The target is a collagen triple helix repeat protein from Nocardia, or possibly one domain of it: MPTCEPGLYVPIPGPPGPPGLAGPPGPPGPPGSGGEAVIVTGAAGSVLSGHRAVVRRPDGTYLYASCDDPTHLTLPIGITANAALAGDPVQVVMFGEMTDPSWAWTPGPIFLGAAGALTQSVPSDPAVFLAQLAAATAATTLFVHRTPSIALT

The starting binder is a nanobody of 122 residues: QVQLQESGGGLVQAGGSLRLSCAKSGRTFSIEATGWFRQAPGKEREFVAAIRSDGSSTNYADSVKGRFTILRDKGMNTAYLQMNSLEPEDTAVYYCAADRTAGGGLRFYDFWGQGTQVTVSS

Residues are numbered sequentially along each chain, without an antibody numbering scheme. Every structure and every effect on binding described here is computed rather than measured.

The site combines a target loop, D100 to T106, with strand residues including H51, R52, L118 and T119. In the starting model, the binder's CDR2 lies against the loop, while its CDR3 reaches both loop and strands and forms salt bridges from D99 and D110 to target R52. The binder has an R52 of its own, in CDR2. Each trial is compared with the best design so far, called the parent sequence.

Trial 1 changes S to G at position 57, in CDR2, and is predicted to weaken binding greatly. The serine hydrogen bonds to the backbone of target A104 and W105 and packs against A104. Glycine has no side chain to do this, and the variant cannot be placed on the target with confidence. This parent may depend on those contacts, and it keeps its serine.

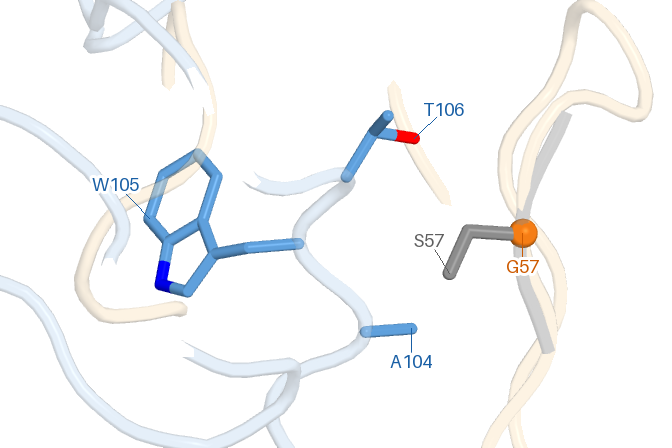
S to G at binder position 57, with the old side chain in gray, the new residue in orange and target A104, W105 and T106 in blue. Each close-up shows one of several predicted models, with close polar atoms joined by dashes; a bond that most other predictions lack is treated as absent in the text.

Trial 2 changes S to R at position 57, and the result is expected to be a much weaker binder. No reliable pose emerges. A long, charged arginine probably cannot reproduce the close approach of serine's hydroxyl to the target backbone. The change is dropped.

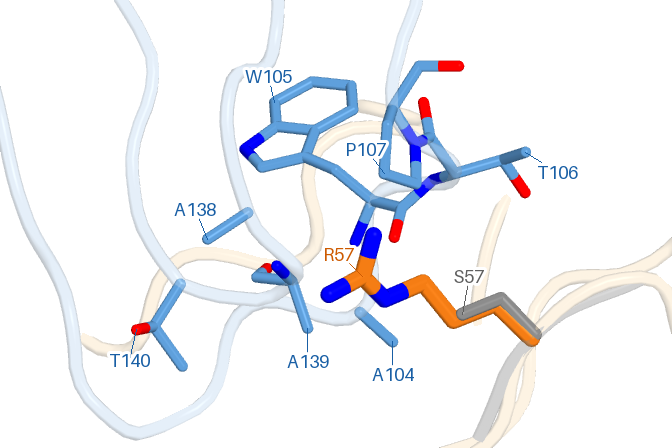
S to R at binder position 57, with target A104 to P107 and A138 to T140.

In trial 3, Y to H at position 109 in CDR3 is predicted to destabilize the complex severely. The tyrosine only grazes target S102, so its contacts do not explain why the histidine variant has no dependable pose. It may help shape CDR3, and it stays.

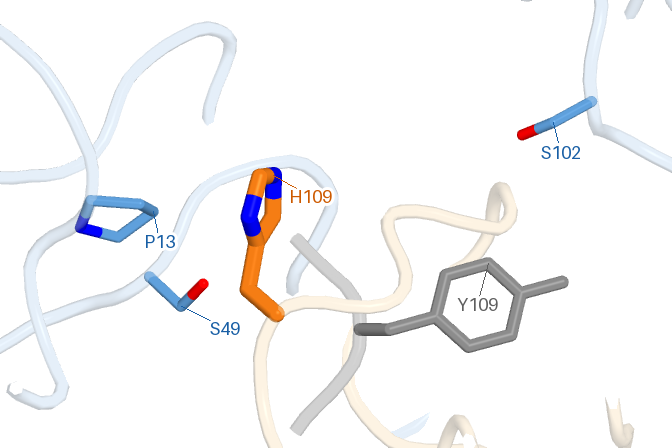
Y to H at binder position 109, with target P13, S49 and S102.

Trial 4 makes two changes in CDR1, F to R at position 29 and S to I at position 30, which together are predicted to strengthen binding. Neither original residue touches the target steadily, nor does the new arginine, but the isoleucine packs against target Y9, a natural partner for a hydrophobic side chain.

The pose also shifts. Binder R100 gains a hydrogen bond to the backbone of target A115, while coming near the like charge of target R52. Binder T101 stops packing on target A117, and binder G103 loses its backbone hydrogen bond to target H51. Neither change can be credited alone, and both enter the parent sequence.

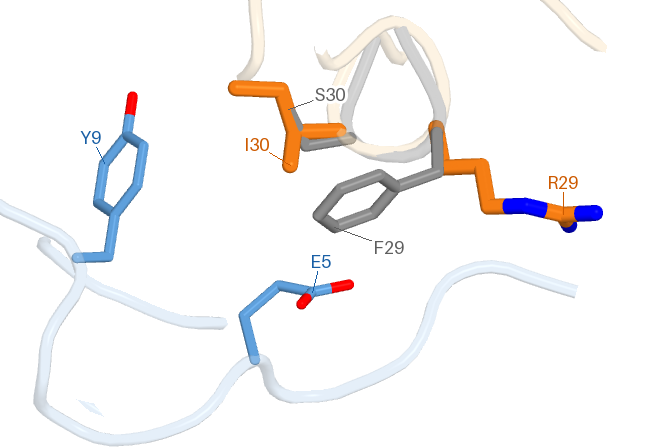
F to R at binder position 29 and S to I at position 30, with target E5 and Y9.

With S to H at position 57, trial 5 is predicted to bind far more weakly. The parent's serine still bonds to the backbone of target A104 and W105, whereas the variant's placement is uncertain. Like arginine, the histidine ring may be too bulky beside this loop, and it is not kept.

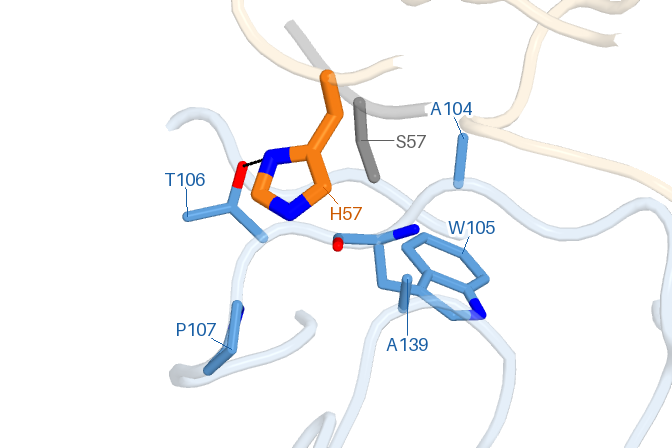
S to H at binder position 57, with target A104 to P107 and A139.

Trial 6 combines R to G at position 52 with T to L at position 58, both in CDR2, and is predicted to weaken binding sharply. Binder R52 packs against target A104 and Q120 and hydrogen bonds to Q120, while binder T58 only brushes A104. Losing the arginine is a plausible reason that no clear pose forms, but the trial cannot separate the two changes. Both are discarded.

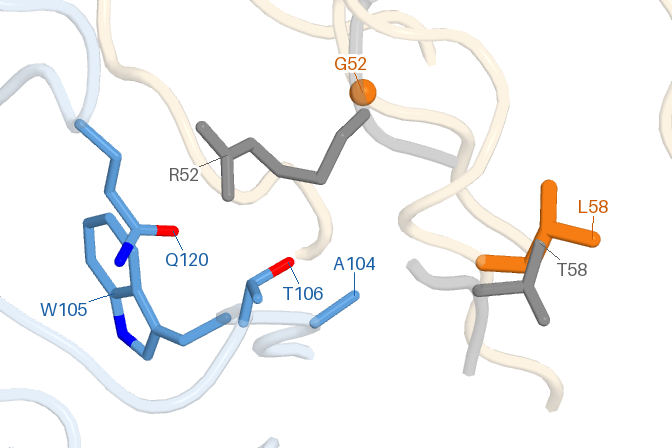
R to G at binder position 52 and T to L at position 58, with target A104 to T106 and Q120.

Trial 7 changes L to G at position 106, in CDR3, giving what is expected to be a stronger binder. The leucine packs on target P101 and S102, and its backbone hydrogen bonds to target D100 and S102. Glycine keeps only the bond to S102.

Elsewhere, binder R52 trades packing on target A104 for a hydrogen bond to target T106, while binder T101 and A102 gain packing on target W105 and Q120, respectively. A small, flexible residue may let the surrounding loops settle better. G106 is carried forward.

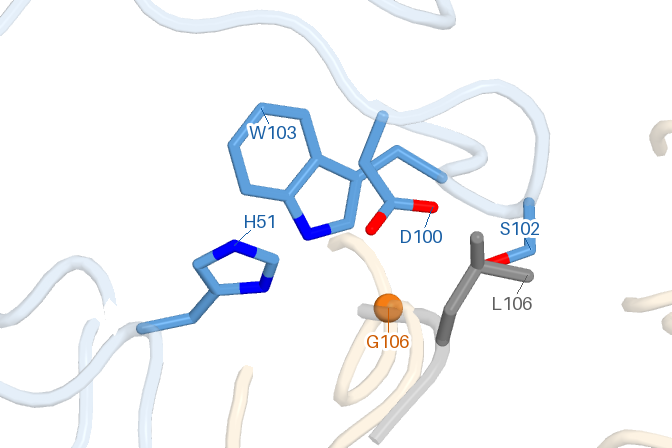
L to G at binder position 106, with target H51, D100, S102 and W103.

In trial 8, R to M at position 100 in CDR3 is predicted to destabilize the complex greatly. Although the arginine lies near the positive charge of target R52, it hydrogen bonds to the backbone of target A114 and A115 and packs on A117. Methionine removes the repulsion but cannot donate those bonds, and no trustworthy pose results. The bonds appear to outweigh the charge penalty, so R100 remains.

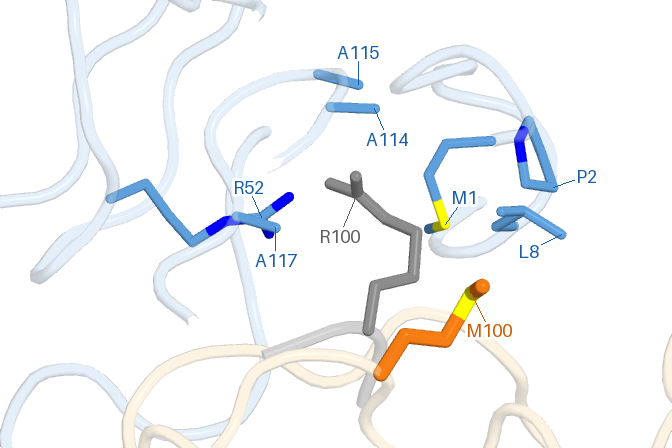
R to M at binder position 100, with target residues including R52, A114, A115 and A117.

Trial 9 returns to S to G at position 57, and this time the change is predicted to stabilize the complex. The serine's contacts with target A104 and W105 disappear, and glycine makes no steady replacement. However, binder R52 leaves target T106 to pack on A104 and hydrogen bond to its backbone. Binder T101 gains a hydrogen bond to the backbone of target L118, while binder F108 loses a backbone bond to target S49.

Since trial 1, the parent has acquired R29, I30 and G106, and in this setting binder R52 seems able to take over part of the serine's role. The same change can thus have opposite effects in different backgrounds. G57 joins the parent sequence.

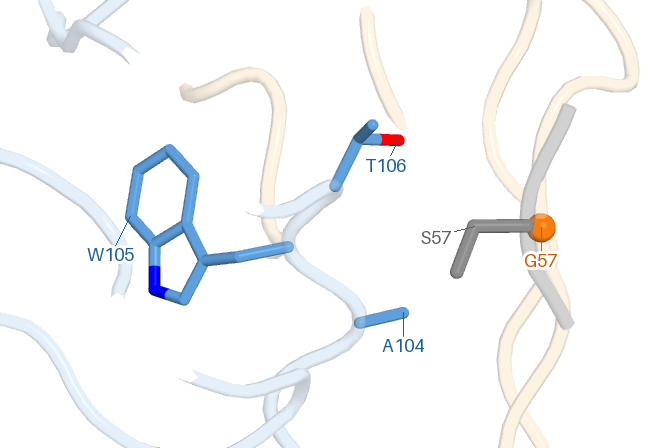
S to G at binder position 57, with target A104, W105 and T106.

Trial 10 changes G to K at position 105, in CDR3, and is expected to yield a far weaker binder. The glycine lightly touches target H51, R52 and W103, while the lysine variant finds no convincing pose. Lysine may crowd this spot or be repelled by target R52. The parent is unchanged.

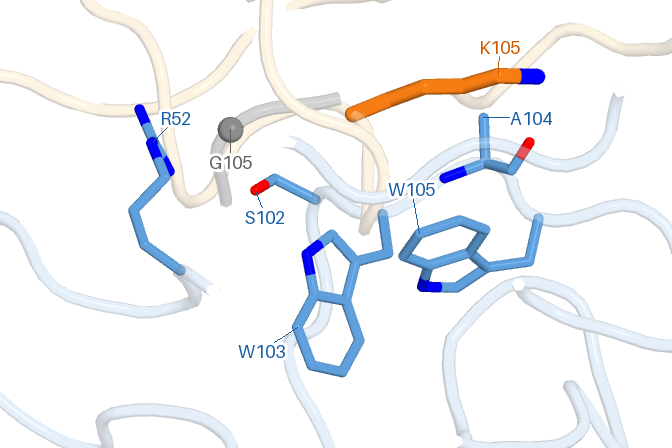
G to K at binder position 105, with target R52 and S102 to W105.

Trial 11 pairs A to W at position 50, in CDR2, with D to Y at position 99, in CDR3, and is predicted to bind much more weakly. The alanine makes only marginal contact with target S102, and the aspartate forms a salt bridge with target R52. Added bulk, lost charge or both could account for the absence of a reliable pose. Neither change is kept.

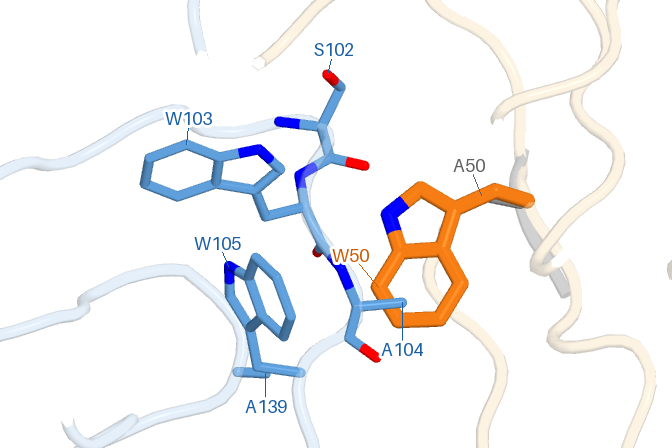
A to W at binder position 50, with target S102 to W105 and A139.

In trial 12, E to V at position 32 in CDR1 is predicted to weaken binding substantially. The glutamate hydrogen bonds to target T119 in the starting design but hardly touches it in this parent. So light a contact does not explain why the valine variant cannot be placed confidently. E32 is retained.

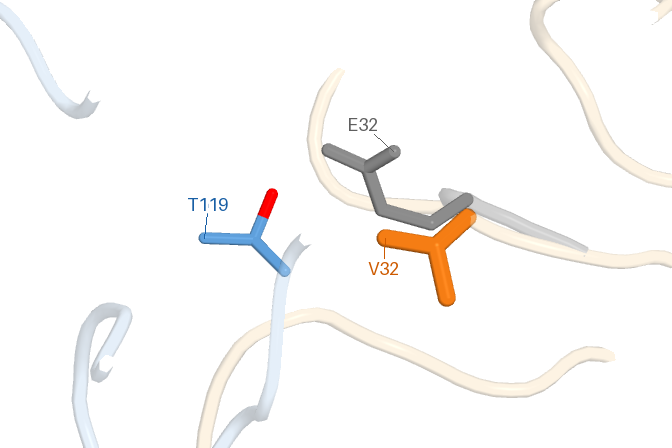
E to V at binder position 32, with target T119.

With T to S at position 101 in CDR3, trial 13 is predicted to bind more tightly. Serine preserves threonine's packing on target L118 and its hydrogen bond to that residue's backbone, but gives up packing on target W105. Binder G105 gains a backbone hydrogen bond to target H51, and binder R100 stops packing on target A117. Removing a methyl group while keeping the hydroxyl may let CDR3 seat more comfortably. S101 is carried forward.

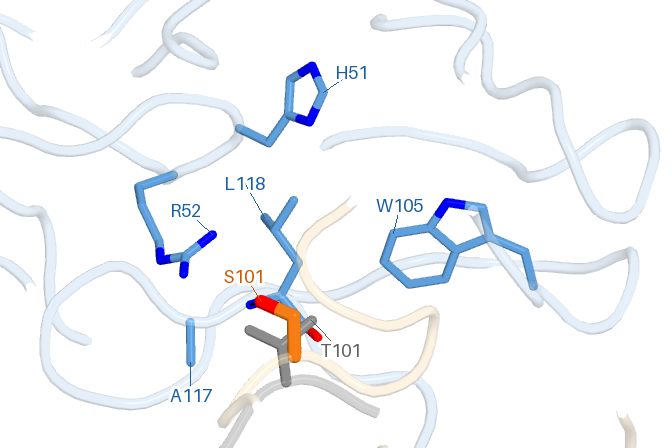
T to S at binder position 101, with target H51, R52, W105, A117 and L118.

Trial 14 changes G to R at position 106 and is predicted to destabilize the complex severely. The glycine's backbone hydrogen bonds to target S102, whereas the arginine variant has no well-defined pose. Together with the earlier result for leucine, this suggests that a large side chain fits poorly here. The glycine stays.

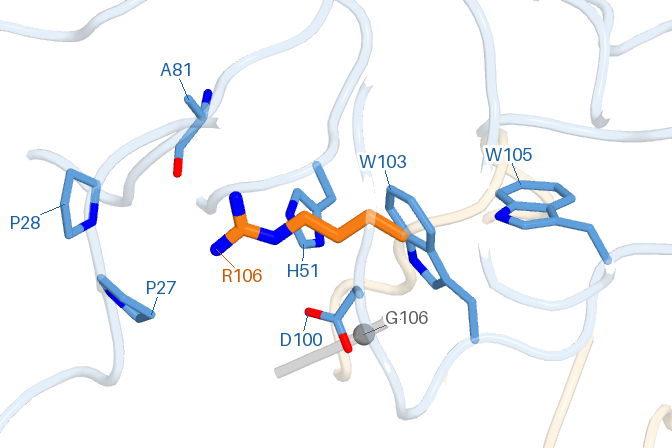
G to R at binder position 106, with target residues including H51, D100, W103 and W105.

Trial 15 combines R to G at position 27, in CDR1, with D to W at position 110, in CDR3, and is expected to give a much weaker binder. The arginine packs on target L8 and hydrogen bonds to its backbone, and the aspartate forms a salt bridge with target R52. Neither replacement can make those polar side-chain contacts, and either loss could explain the uncertain pose. Both changes are dropped.

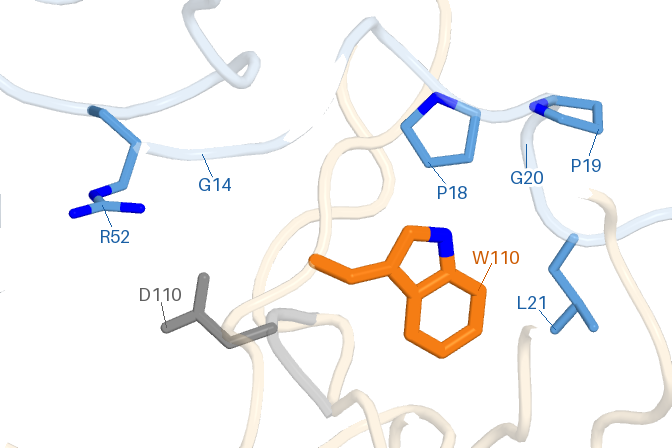
D to W at binder position 110, with target G14, P18 to L21 and R52.

The best design is the one from trial 13, carrying R29, I30, G57, S101 and G106. It has a confidently modelled interface and is predicted to bind far more tightly than the starting nanobody.

Its sequence is: QVQLQESGGGLVQAGGSLRLSCAKSGRTRIIEATGWFRQAPGKEREFVAAIRSDGSGTNYADSVKGRFTILRDKGMNTAYLQMNSLEPEDTAVYYCAADRSAGGGGRFYDFWGQGTQVTVSS

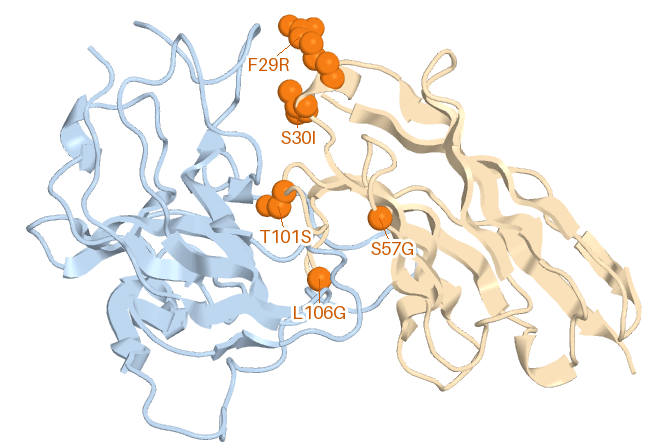
The final complex, with the target in pale blue, the binder in pale orange and side chains that differ from the start as orange spheres.

For this target, the predictions favor a CDR3 that offers acidic side chains at positions 99 and 110 to target R52, although each was changed only alongside another residue. They also favor hydrogen bonds to the target's backbone, made by binder R100 to A114 and A115, by binder S101 to L118, and by binder R52 and N59 to the loop from P101 to A104. Hydrophobic packing completes the modelled interface: binder I30 meets target Y9, binder F47 meets target P101 and S102, and binder F108 lies against target G50, H51 and N82, though the two phenylalanines are never varied.

Small residues are preferred where the binder lies close to the target, with serine at 101 and glycine at 105 and 106. Position 57 also suits a small residue, serine in the starting background and glycine once the other changes are present. The predictions argue against the larger side chains tried at 57, 105 and 106, against methionine in place of R100, and against assuming that lightly contacting residues such as binder E32 and Y109 are free to change.